The binder covered one face of a β-sheet, and the loops around it, on a YhbY family RNA-binding protein from the DPANN group of archaea. This surface mixes hydrophobic side chains with positively charged ones. The binder, a 93-residue minibinder, laid its first two helices across it.

Target sequence: MNLFAAKFQIGKQGVTDGVINSLNNAMKSHRQVRVSVLKSATRNREELKKIAENLKNKIKYKTSCRVIGYTIILIKTK

Starting binder: SKFKEKLEELFDEGMASFEEFVDEIIEEDEDADEEIEELALTMAQAMKEHAEEIGEELGEEDEEEMEEIIEEMVQAFLEEAREYARRARRRHQ

Co-folded model of the target and the binder:
């Protein structure tokens, strides 16, 4: 099984429609996704929390969302 | 050392998050072994990347020692996470 085939990254441009579309497409067949927040986007913890909340709110699936370091993990619920 | 202390904090946060995720996953799908293993590996990689960044920020000069400490933490996390998953499965069977 190719559990790590797709990487999702948040860079200088932040949470773009392209990232959201890619996440929505991947979550059609994967219950969990990993999103790396690059240094070019932020290393501020408050901004990181806003990015995670933004992703959670904009993707079309209901998810549980947790942050480890500067990696956001989203898992579909229900 | 300060590096080891920060990795202990990271380990504790990682385990707490893993346990919460596993409890949620099993409640929805009692046959979720592959998803839980995928989660453990995903979280271990995220923790490794953050530990490397901590070492950079602290200016650790002994890269070989730093890599050994990080690998020890990663393996300990995987062992603890897999043990937790086994216990959580038994509770639902």
């Amino acid at each position: 099984m190719n559990l790590f085939a797709a990487k999702f990254q948040i860079g200088k441009q932040g949470v773009t429609d392209g990232v959201i579309n890619s996440l929505n497409n991947a979550m059609k067949s994967h219950r969990q996704v990993r999103v790396s927040v690059l240094k070019s986007a932020t290393r501020n913890r408050e901004e990181l929390k806003k990015i995670a909340e933004n992703l959670k709110n904009k993707i079309k699936y209901k998810t549980s969302c947790r942050v480890i370091g500067y990696t956001i993990i989203l898992i579909k619920t229900k | 050392s300060k590096f080891k202390e920060k990795l202990e904090e990271l380990f504790d946060e990682g385990m707490a998050s893993f346990e919460e995720f596993v409890d949620e996953i099993i409640e929805e799908d009692e046959d979720a072994d592959e998803e839980i293993e995928e989660l453990a590996l995903t979280m271990a990689q995220a923790m490794k990347e953050h530990a490397e960044e901590i070492g950079e920020e602290l200016g650790e000069e002994d890269e070989e020692e730093m890599e050994e400490i990080i690998e020890e933490m990663v393996q300990a996390f995987l062992e603890e996470a897999r043990e937790y998953a086994r216990r959580a499965r038994r509770r639902h069977q």

All structures and outcomes were computed, with effects on binding predicted from modelled interfaces rather than measured. Each round made several swaps in the working design, meaning the best binder so far. A variant that ranked better became the new working design, and any other was dropped. Swaps always refer to the binder, and target residues are labelled as such.

## Round 1: positions 10, 25, 46

With L10M, I25T and A46F, the design ranked far worse. The variant could not be placed reliably on the target. Binder L10 and I25 had only grazed the surface, but A46, on helix 2, had sat against target I68 and T71. A phenyl ring may not have fitted where a methyl group had.

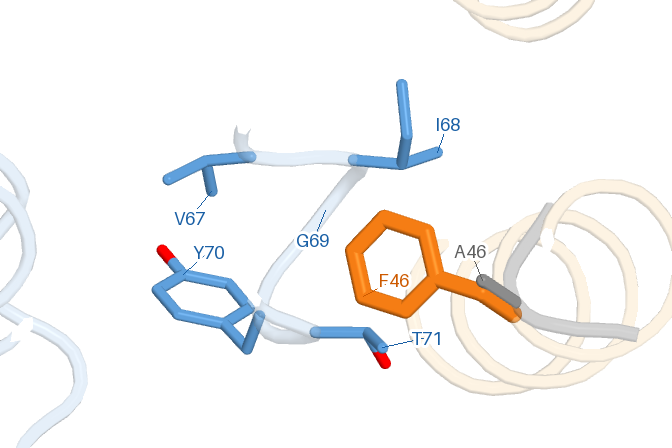
A46F laid onto the earlier pose near target I68 and T71, with the old side chain gray, the new one orange and target residues blue. Only one of the repeated predictions is pictured each time, with dashes for its possible hydrogen bonds; only those that persist from model to model count as bonds in the text.

## Round 2: positions 21, 24, 39

F21K, E24Q and L39Y ranked far worse and gave no dependable pose. On helix 1, binder F21 had covered target S64, R66, I73 and I75, while E24 had formed a salt bridge with target R66. The swaps removed that acid and brought a positive charge toward an arginine and two isoleucines, both plausibly costly.

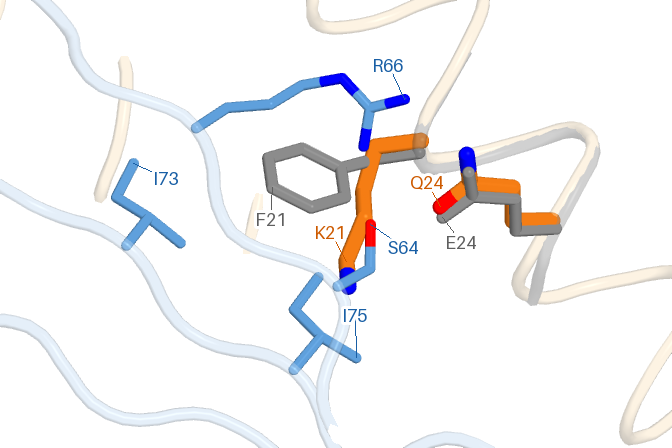
F21K and E24Q laid onto the earlier pose, beside target S64, R66, I73 and I75.

## Round 3: positions 28, 39, 47

The combination of E28F, L39I and M47Y ranked far worse. Its placement was uncertain, leaving only the old contacts as a guide. Phenylalanine could not keep binder E28's salt bridge to target R31, and the other swaps reshaped side chains near target I75 and I68.

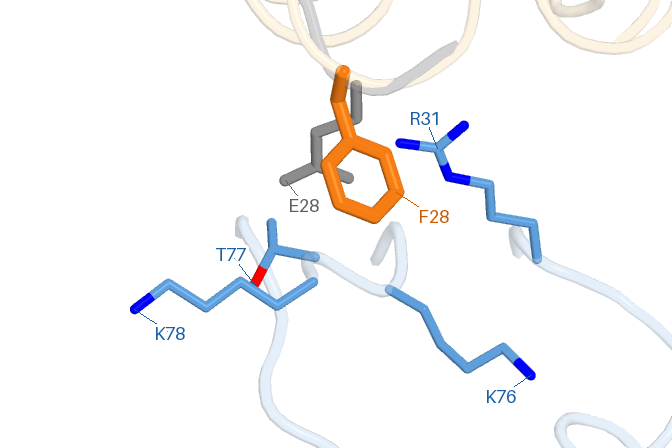
E28F laid onto the earlier pose, near target R31, T77 and K78.

## Round 4: positions 14, 20, 21, 41

After G14F, E20T, F21E and L41F, the variant ranked far worse, with no trustworthy pose. Threonine gave up binder E20's salt bridge to target R66. Glutamate at 21 might have paired with that arginine, but it also put a charge over target I73 and I75, where shedding water would be expensive.

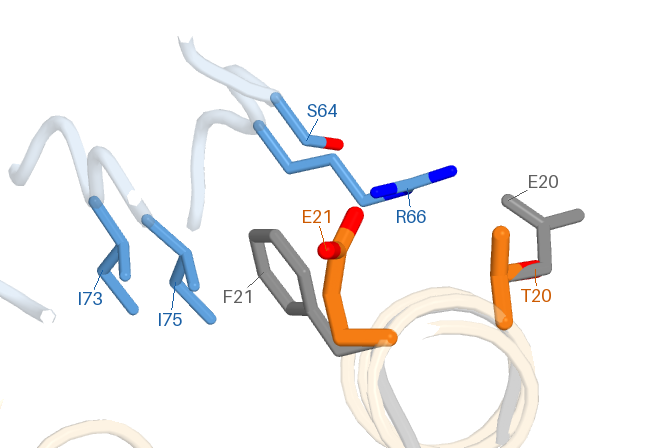
F21E and E20T laid onto the earlier pose, facing target R66, I73 and I75.

## Round 5: positions 21, 25, 41, 53

F21M, I25A, L41F and E53Q together ranked far worse. No convincing complex emerged, even though position 21 stayed hydrophobic. Alanine trimmed a side chain near target I75, and glutamine removed binder E53's salt bridge to target R43. Their separate effects could not be told apart.

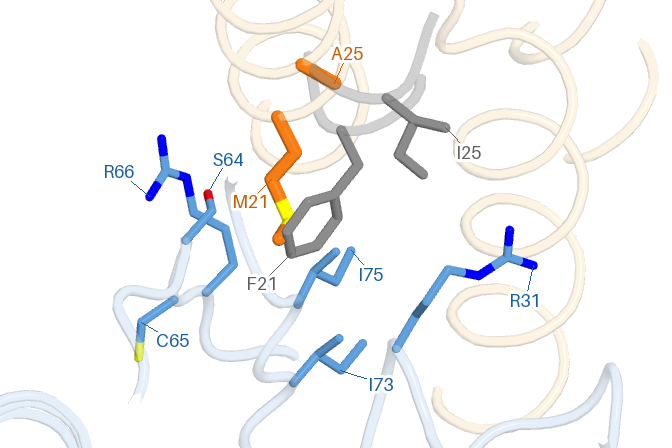
F21M and I25A near target R31, R66, I73 and I75.

## Round 6: positions 28, 34, 39, 41

E28R, E34R, L39F and L41A left the ranking about the same. Binder R28 replaced a salt bridge with a like charge near target R31. On helix 2, F39 reached beyond target I75 to R66 and I73, which binder F21 no longer touched. Binder A41 still met target F4. Gains and losses may have cancelled, and the starting binder remained the working design.

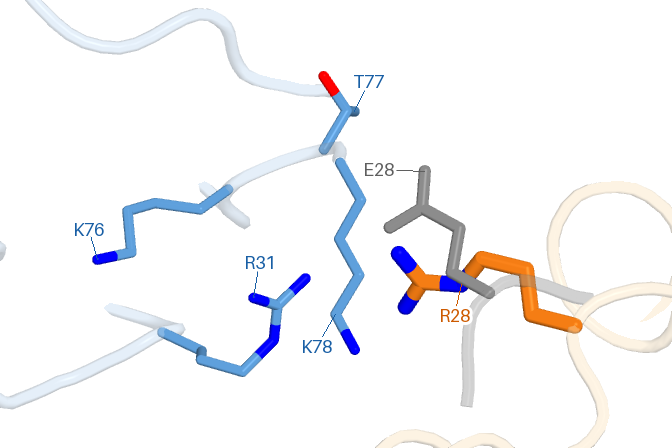
E28R beside target R31, T77 and K78.

## Round 7: positions 21, 35, 41, 45

The design carrying F21L, E35L, L41H and Q45A ranked better, and all four swaps were kept. The smaller binder L21 still lay against target R66 and I75. Binder L35 gave up a salt bridge to target R31 but nestled against R31 and Q32, whose carbon stems can support hydrophobic packing.

Binder D29 now paired with target R31, perhaps making up for the lost acid. Binder H41 touched target L3 as well as F4, and T42 gained a hydrogen bond to target Q32. No one swap could be credited.

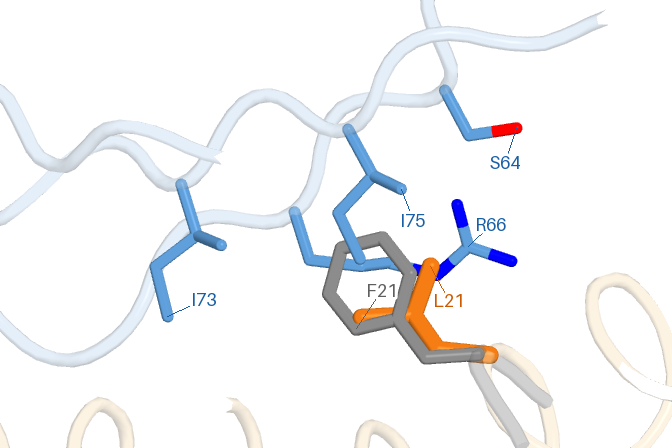
F21L among target S64, R66, I73 and I75.

## Round 8: positions 10, 21, 35, 42

L10F, L21I, L35I and T42I ranked worse. Binder T42, on helix 2, had hydrogen-bonded to target Q32 and the backbone of target A5, which isoleucine's side chain could not do. Binder I35 also lost its packing against target Q32. These losses may have outweighed binder F10's new contact with target I68 and G69.

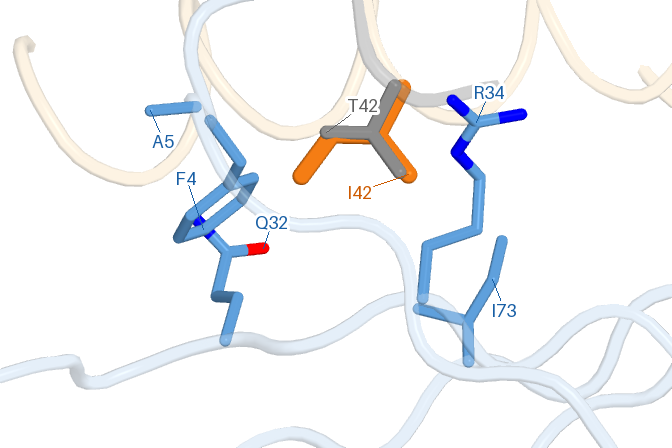
T42I near target A5, Q32, R34 and I73.

## Round 9: positions 13, 21, 28

With E13R, L21Q and E28N, the binder ranked far worse and found no reliable pose. Glutamine put a polar group where leucine had covered target I75. The other swaps removed acids from helix 1, including one paired with target R31, which probably suited this basic surface poorly.

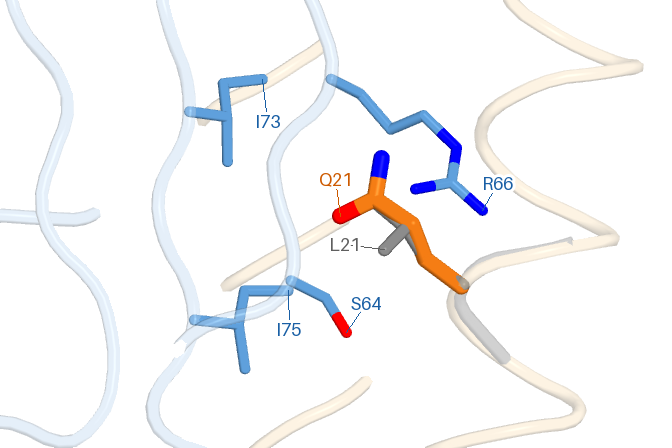
L21Q laid onto the earlier pose, beside target R66, I73 and I75.

## Round 10: positions 39, 46, 49, 53

L39Y, A46G, E49D and E53A ranked far worse, and the binding geometry was left unresolved. Glycine removed the methyl group resting on target I68 and T71 and may have loosened helix 2. Alanine abolished the salt bridge to target R43, while tyrosine added a hydroxyl near hydrophobic target I75.

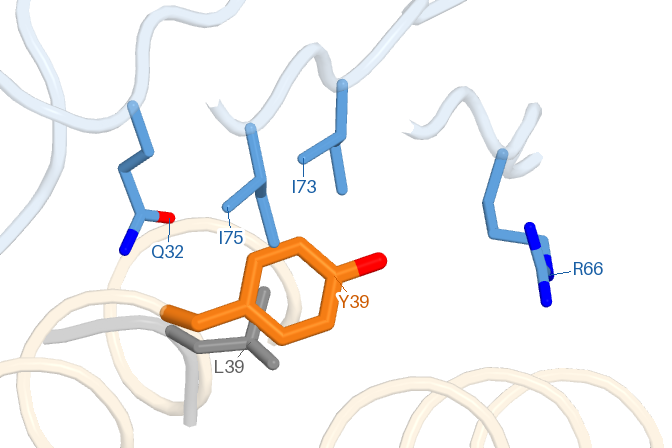
L39Y laid onto the earlier pose, near target Q32, I73 and I75.

## Round 11: positions 14, 29, 41, 49

G14A, D29E, H41F and E49D ranked better, giving a new working design. The contacts did not explain the gain. Binder E29, in the loop between the helices, kept the salt bridge to target R31, but F41 drew away from target L3 and F4, and D49 lost a salt bridge to target K7. Alanine favors helices more than glycine does, so G14A may have steadied helix 1.

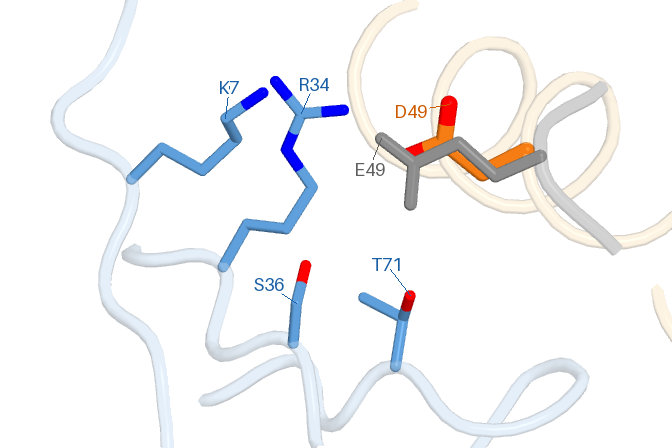
E49D near target K7, R34 and T71.

## Round 12: positions 28, 38, 39

The variant with E28D, E38I and L39F ranked better and became the working design. Binder E38 had rested on target Q32, whereas I38 met target L3 and F4, matching one hydrophobic surface to another. Binder E34 and L35 joined it against target L3, and F39 spanned target Q32 and I75. Binder D28 made no lasting contact, so helix 2 seemed the likelier source of the gain.

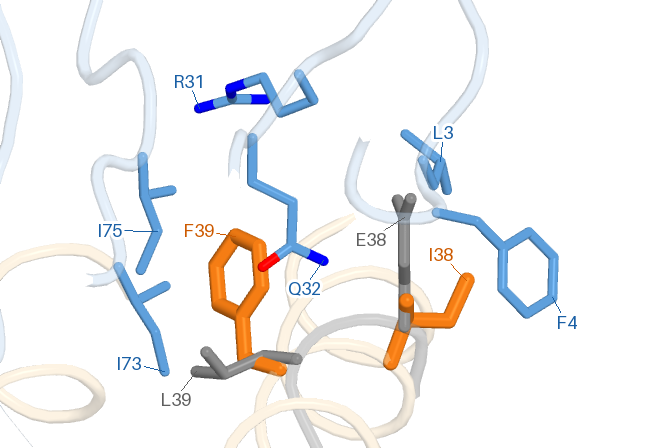
E38I and L39F with target L3, F4, Q32 and I75.

## Round 13: positions 38, 39, 41

I38E, F39L and F41H ranked worse. Binder E38 returned to target Q32, and the cluster around target L3 came apart. Position 41 had no lasting contact before or after, and D28 was still present. This near reversal of round 12 pointed to binder I38 and F39 as a useful pair, without separating them.

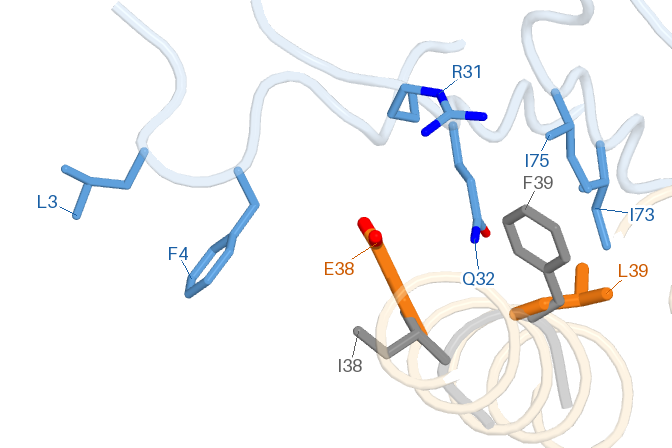
I38E and F39L with target L3, F4, Q32 and I75.

## Round 14: positions 24, 29, 45, 46

Swapping in E24D, E29Q, A45I and A46V produced a design that ranked far worse. The binder shifted on the target. The shorter D24 kept its salt bridge to target R66 but lost the hydrogen bond to target S64, and neutral Q29 no longer paired with target R31. Binder V46 reached target I73, yet L21 left target I75, so the added bulk may have nudged the helices out of place.

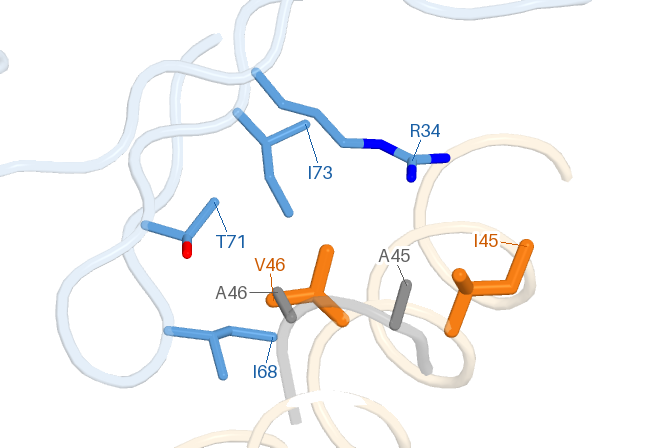
A46V and A45I near target R34, I68, T71 and I73.

## Round 15: positions 10, 21, 39, 53

L10S, L21F, F39M and E53G ranked worse. Binder G53 could neither lean on target K39 nor pair with target R43. Binder M39 spread over target R66, I73 and I75, while F21 traded target I75 for S64. Binder E34 and L35 also left target L3, a loss that methionine's wider reach apparently did not repay.

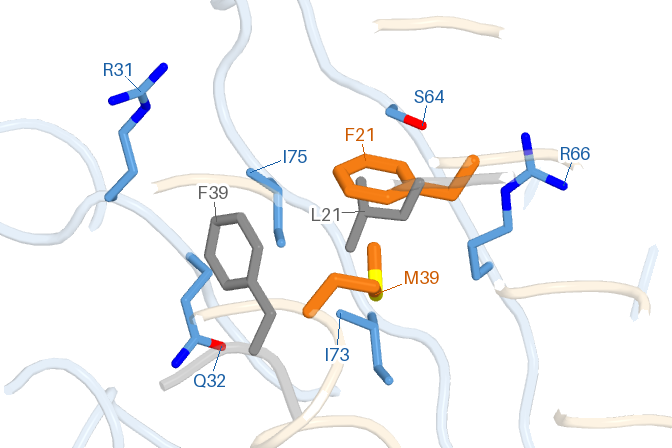
F39M and L21F near target S64, R66, I73 and I75.

## Round 16: positions 16, 29, 38, 39

The set A16T, E29D, I38L and F39L ranked far worse. Binder L38, though as hydrophobic as isoleucine, met target Q32, R34 and I73 instead of L3 and F4. Binder L39 only brushed the sheet, and D29 lost target R31. Aspartate had made that salt bridge in round 7, so the surrounding fit probably mattered more than its length.

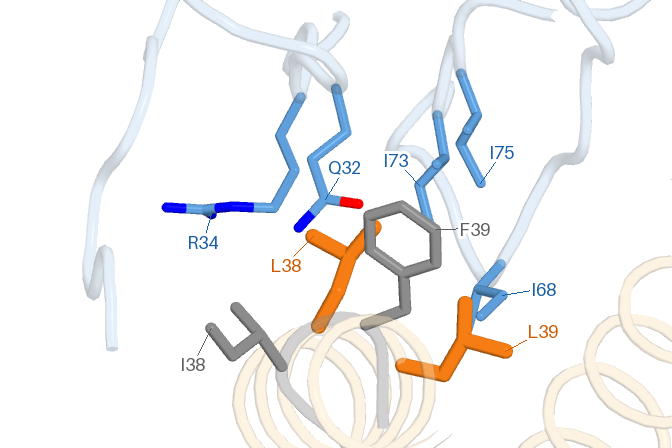
I38L and F39L near target Q32, R34 and I73, with the old binder laid onto the new pose.

## Round 17: positions 34, 35, 39

With E34L, L35I and F39Y, the design ranked far worse. The pose moved: binder Y39 lay over target R66, I68 and I73, I35 slid to target I75, and positions 34, 35 and 38 all left target L3. Every variant with tyrosine at 39 had fared badly, suggesting an unwelcome hydroxyl, although that swap was never made alone.

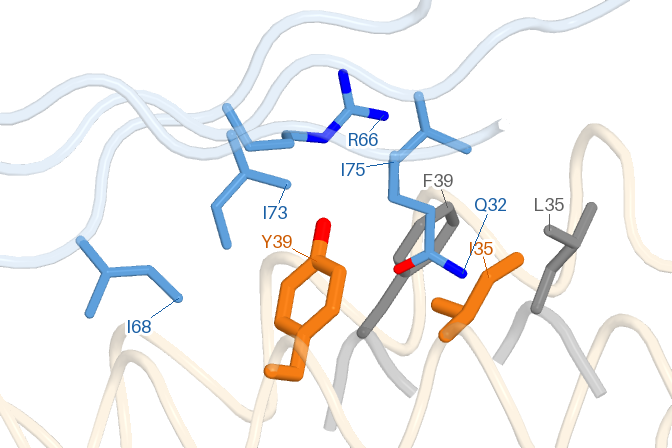
F39Y and L35I near target R66, I68, I73 and I75, with the old binder laid onto the new pose.

## Round 18: positions 10, 29, 38, 43

L10Y, E29A, I38L and M43L ranked far worse, with no credible placement. Alanine removed the loop's salt bridge to target R31, and leucine again replaced the isoleucine facing target L3 and F4. Binder M43, on helix 2, had stretched across target R66 and I68, a span that branched leucine may have been unable to match.

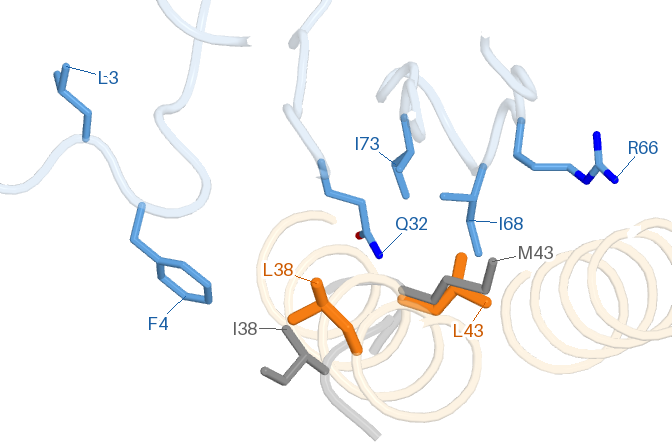
I38L and M43L near target L3, F4, R66 and I68.

## Round 19: positions 34, 35, 43, 50

The binder bearing E34Q, L35F, M43L and H50Y ranked far worse. It settled in an altered pose, with F35 on target R31 and I75 and away from L3. Binder L43 only skimmed target I68, and Y50 lost histidine's contact with target G69 and Y70. The new rings may have been too large for the earlier arrangement.

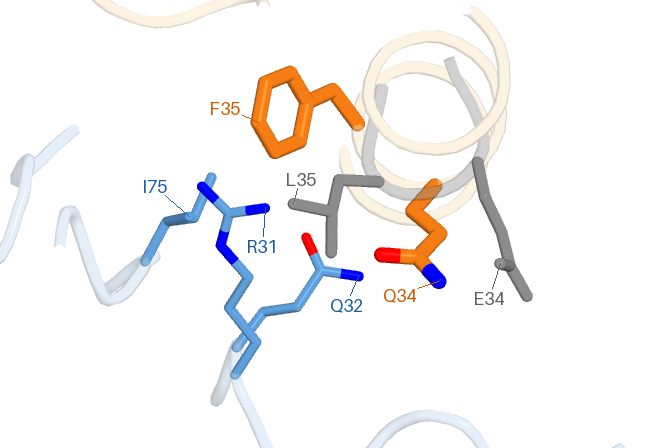
L35F and E34Q near target R31, Q32 and I75, with the old binder laid onto the new pose.

## What the target wants

The best design overall came from round 12. It ranked far better than the start and had a confidently predicted interface. It carried G14A, F21L, E28D, D29E, E35L, E38I, L39F, L41F, Q45A and E49D.

Final binder: SKFKEKLEELFDEAMASFEELVDEIIEDEEDADELIEIFAFTMAAAMKDHAEEIGEELGEEDEEEMEEIIEEMVQAFLEEAREYARRARRRHQ

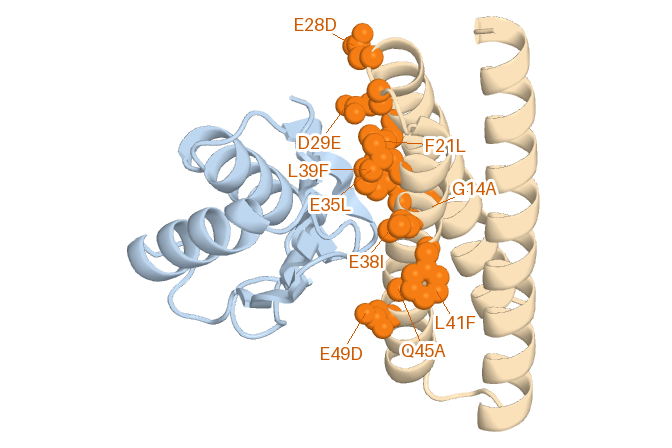
The final complex, with the target pale blue, the binder pale orange and side chains that differ from the start as orange spheres.

The predictions favored a closely fitted hydrophobic center. Binder L35 and I38 covered target L3, with I38 also reaching target F4. Binder L21 and F39 covered target I75, while M43, M47 and the small A46 gathered around target I68. Binder T42 supplied a hydroxyl for target Q32, and H50 rested on the target's G69–Y70 loop.

Around that center, the predictions favored acids facing the target's arginines: binder E20 and E24 for target R66, E29 for target R31, and E53 for target R43.

They disfavored variants with a polar or charged residue at binder position 21, tyrosine at 39, anything but alanine at 46, or no acid at 29 or 53. Even conservative swaps such as I38L and M43L appeared only in designs that ranked far worse, suggesting that shape mattered as well as hydrophobicity. Because swaps always came in groups, these preferences remain inferences about predicted binding.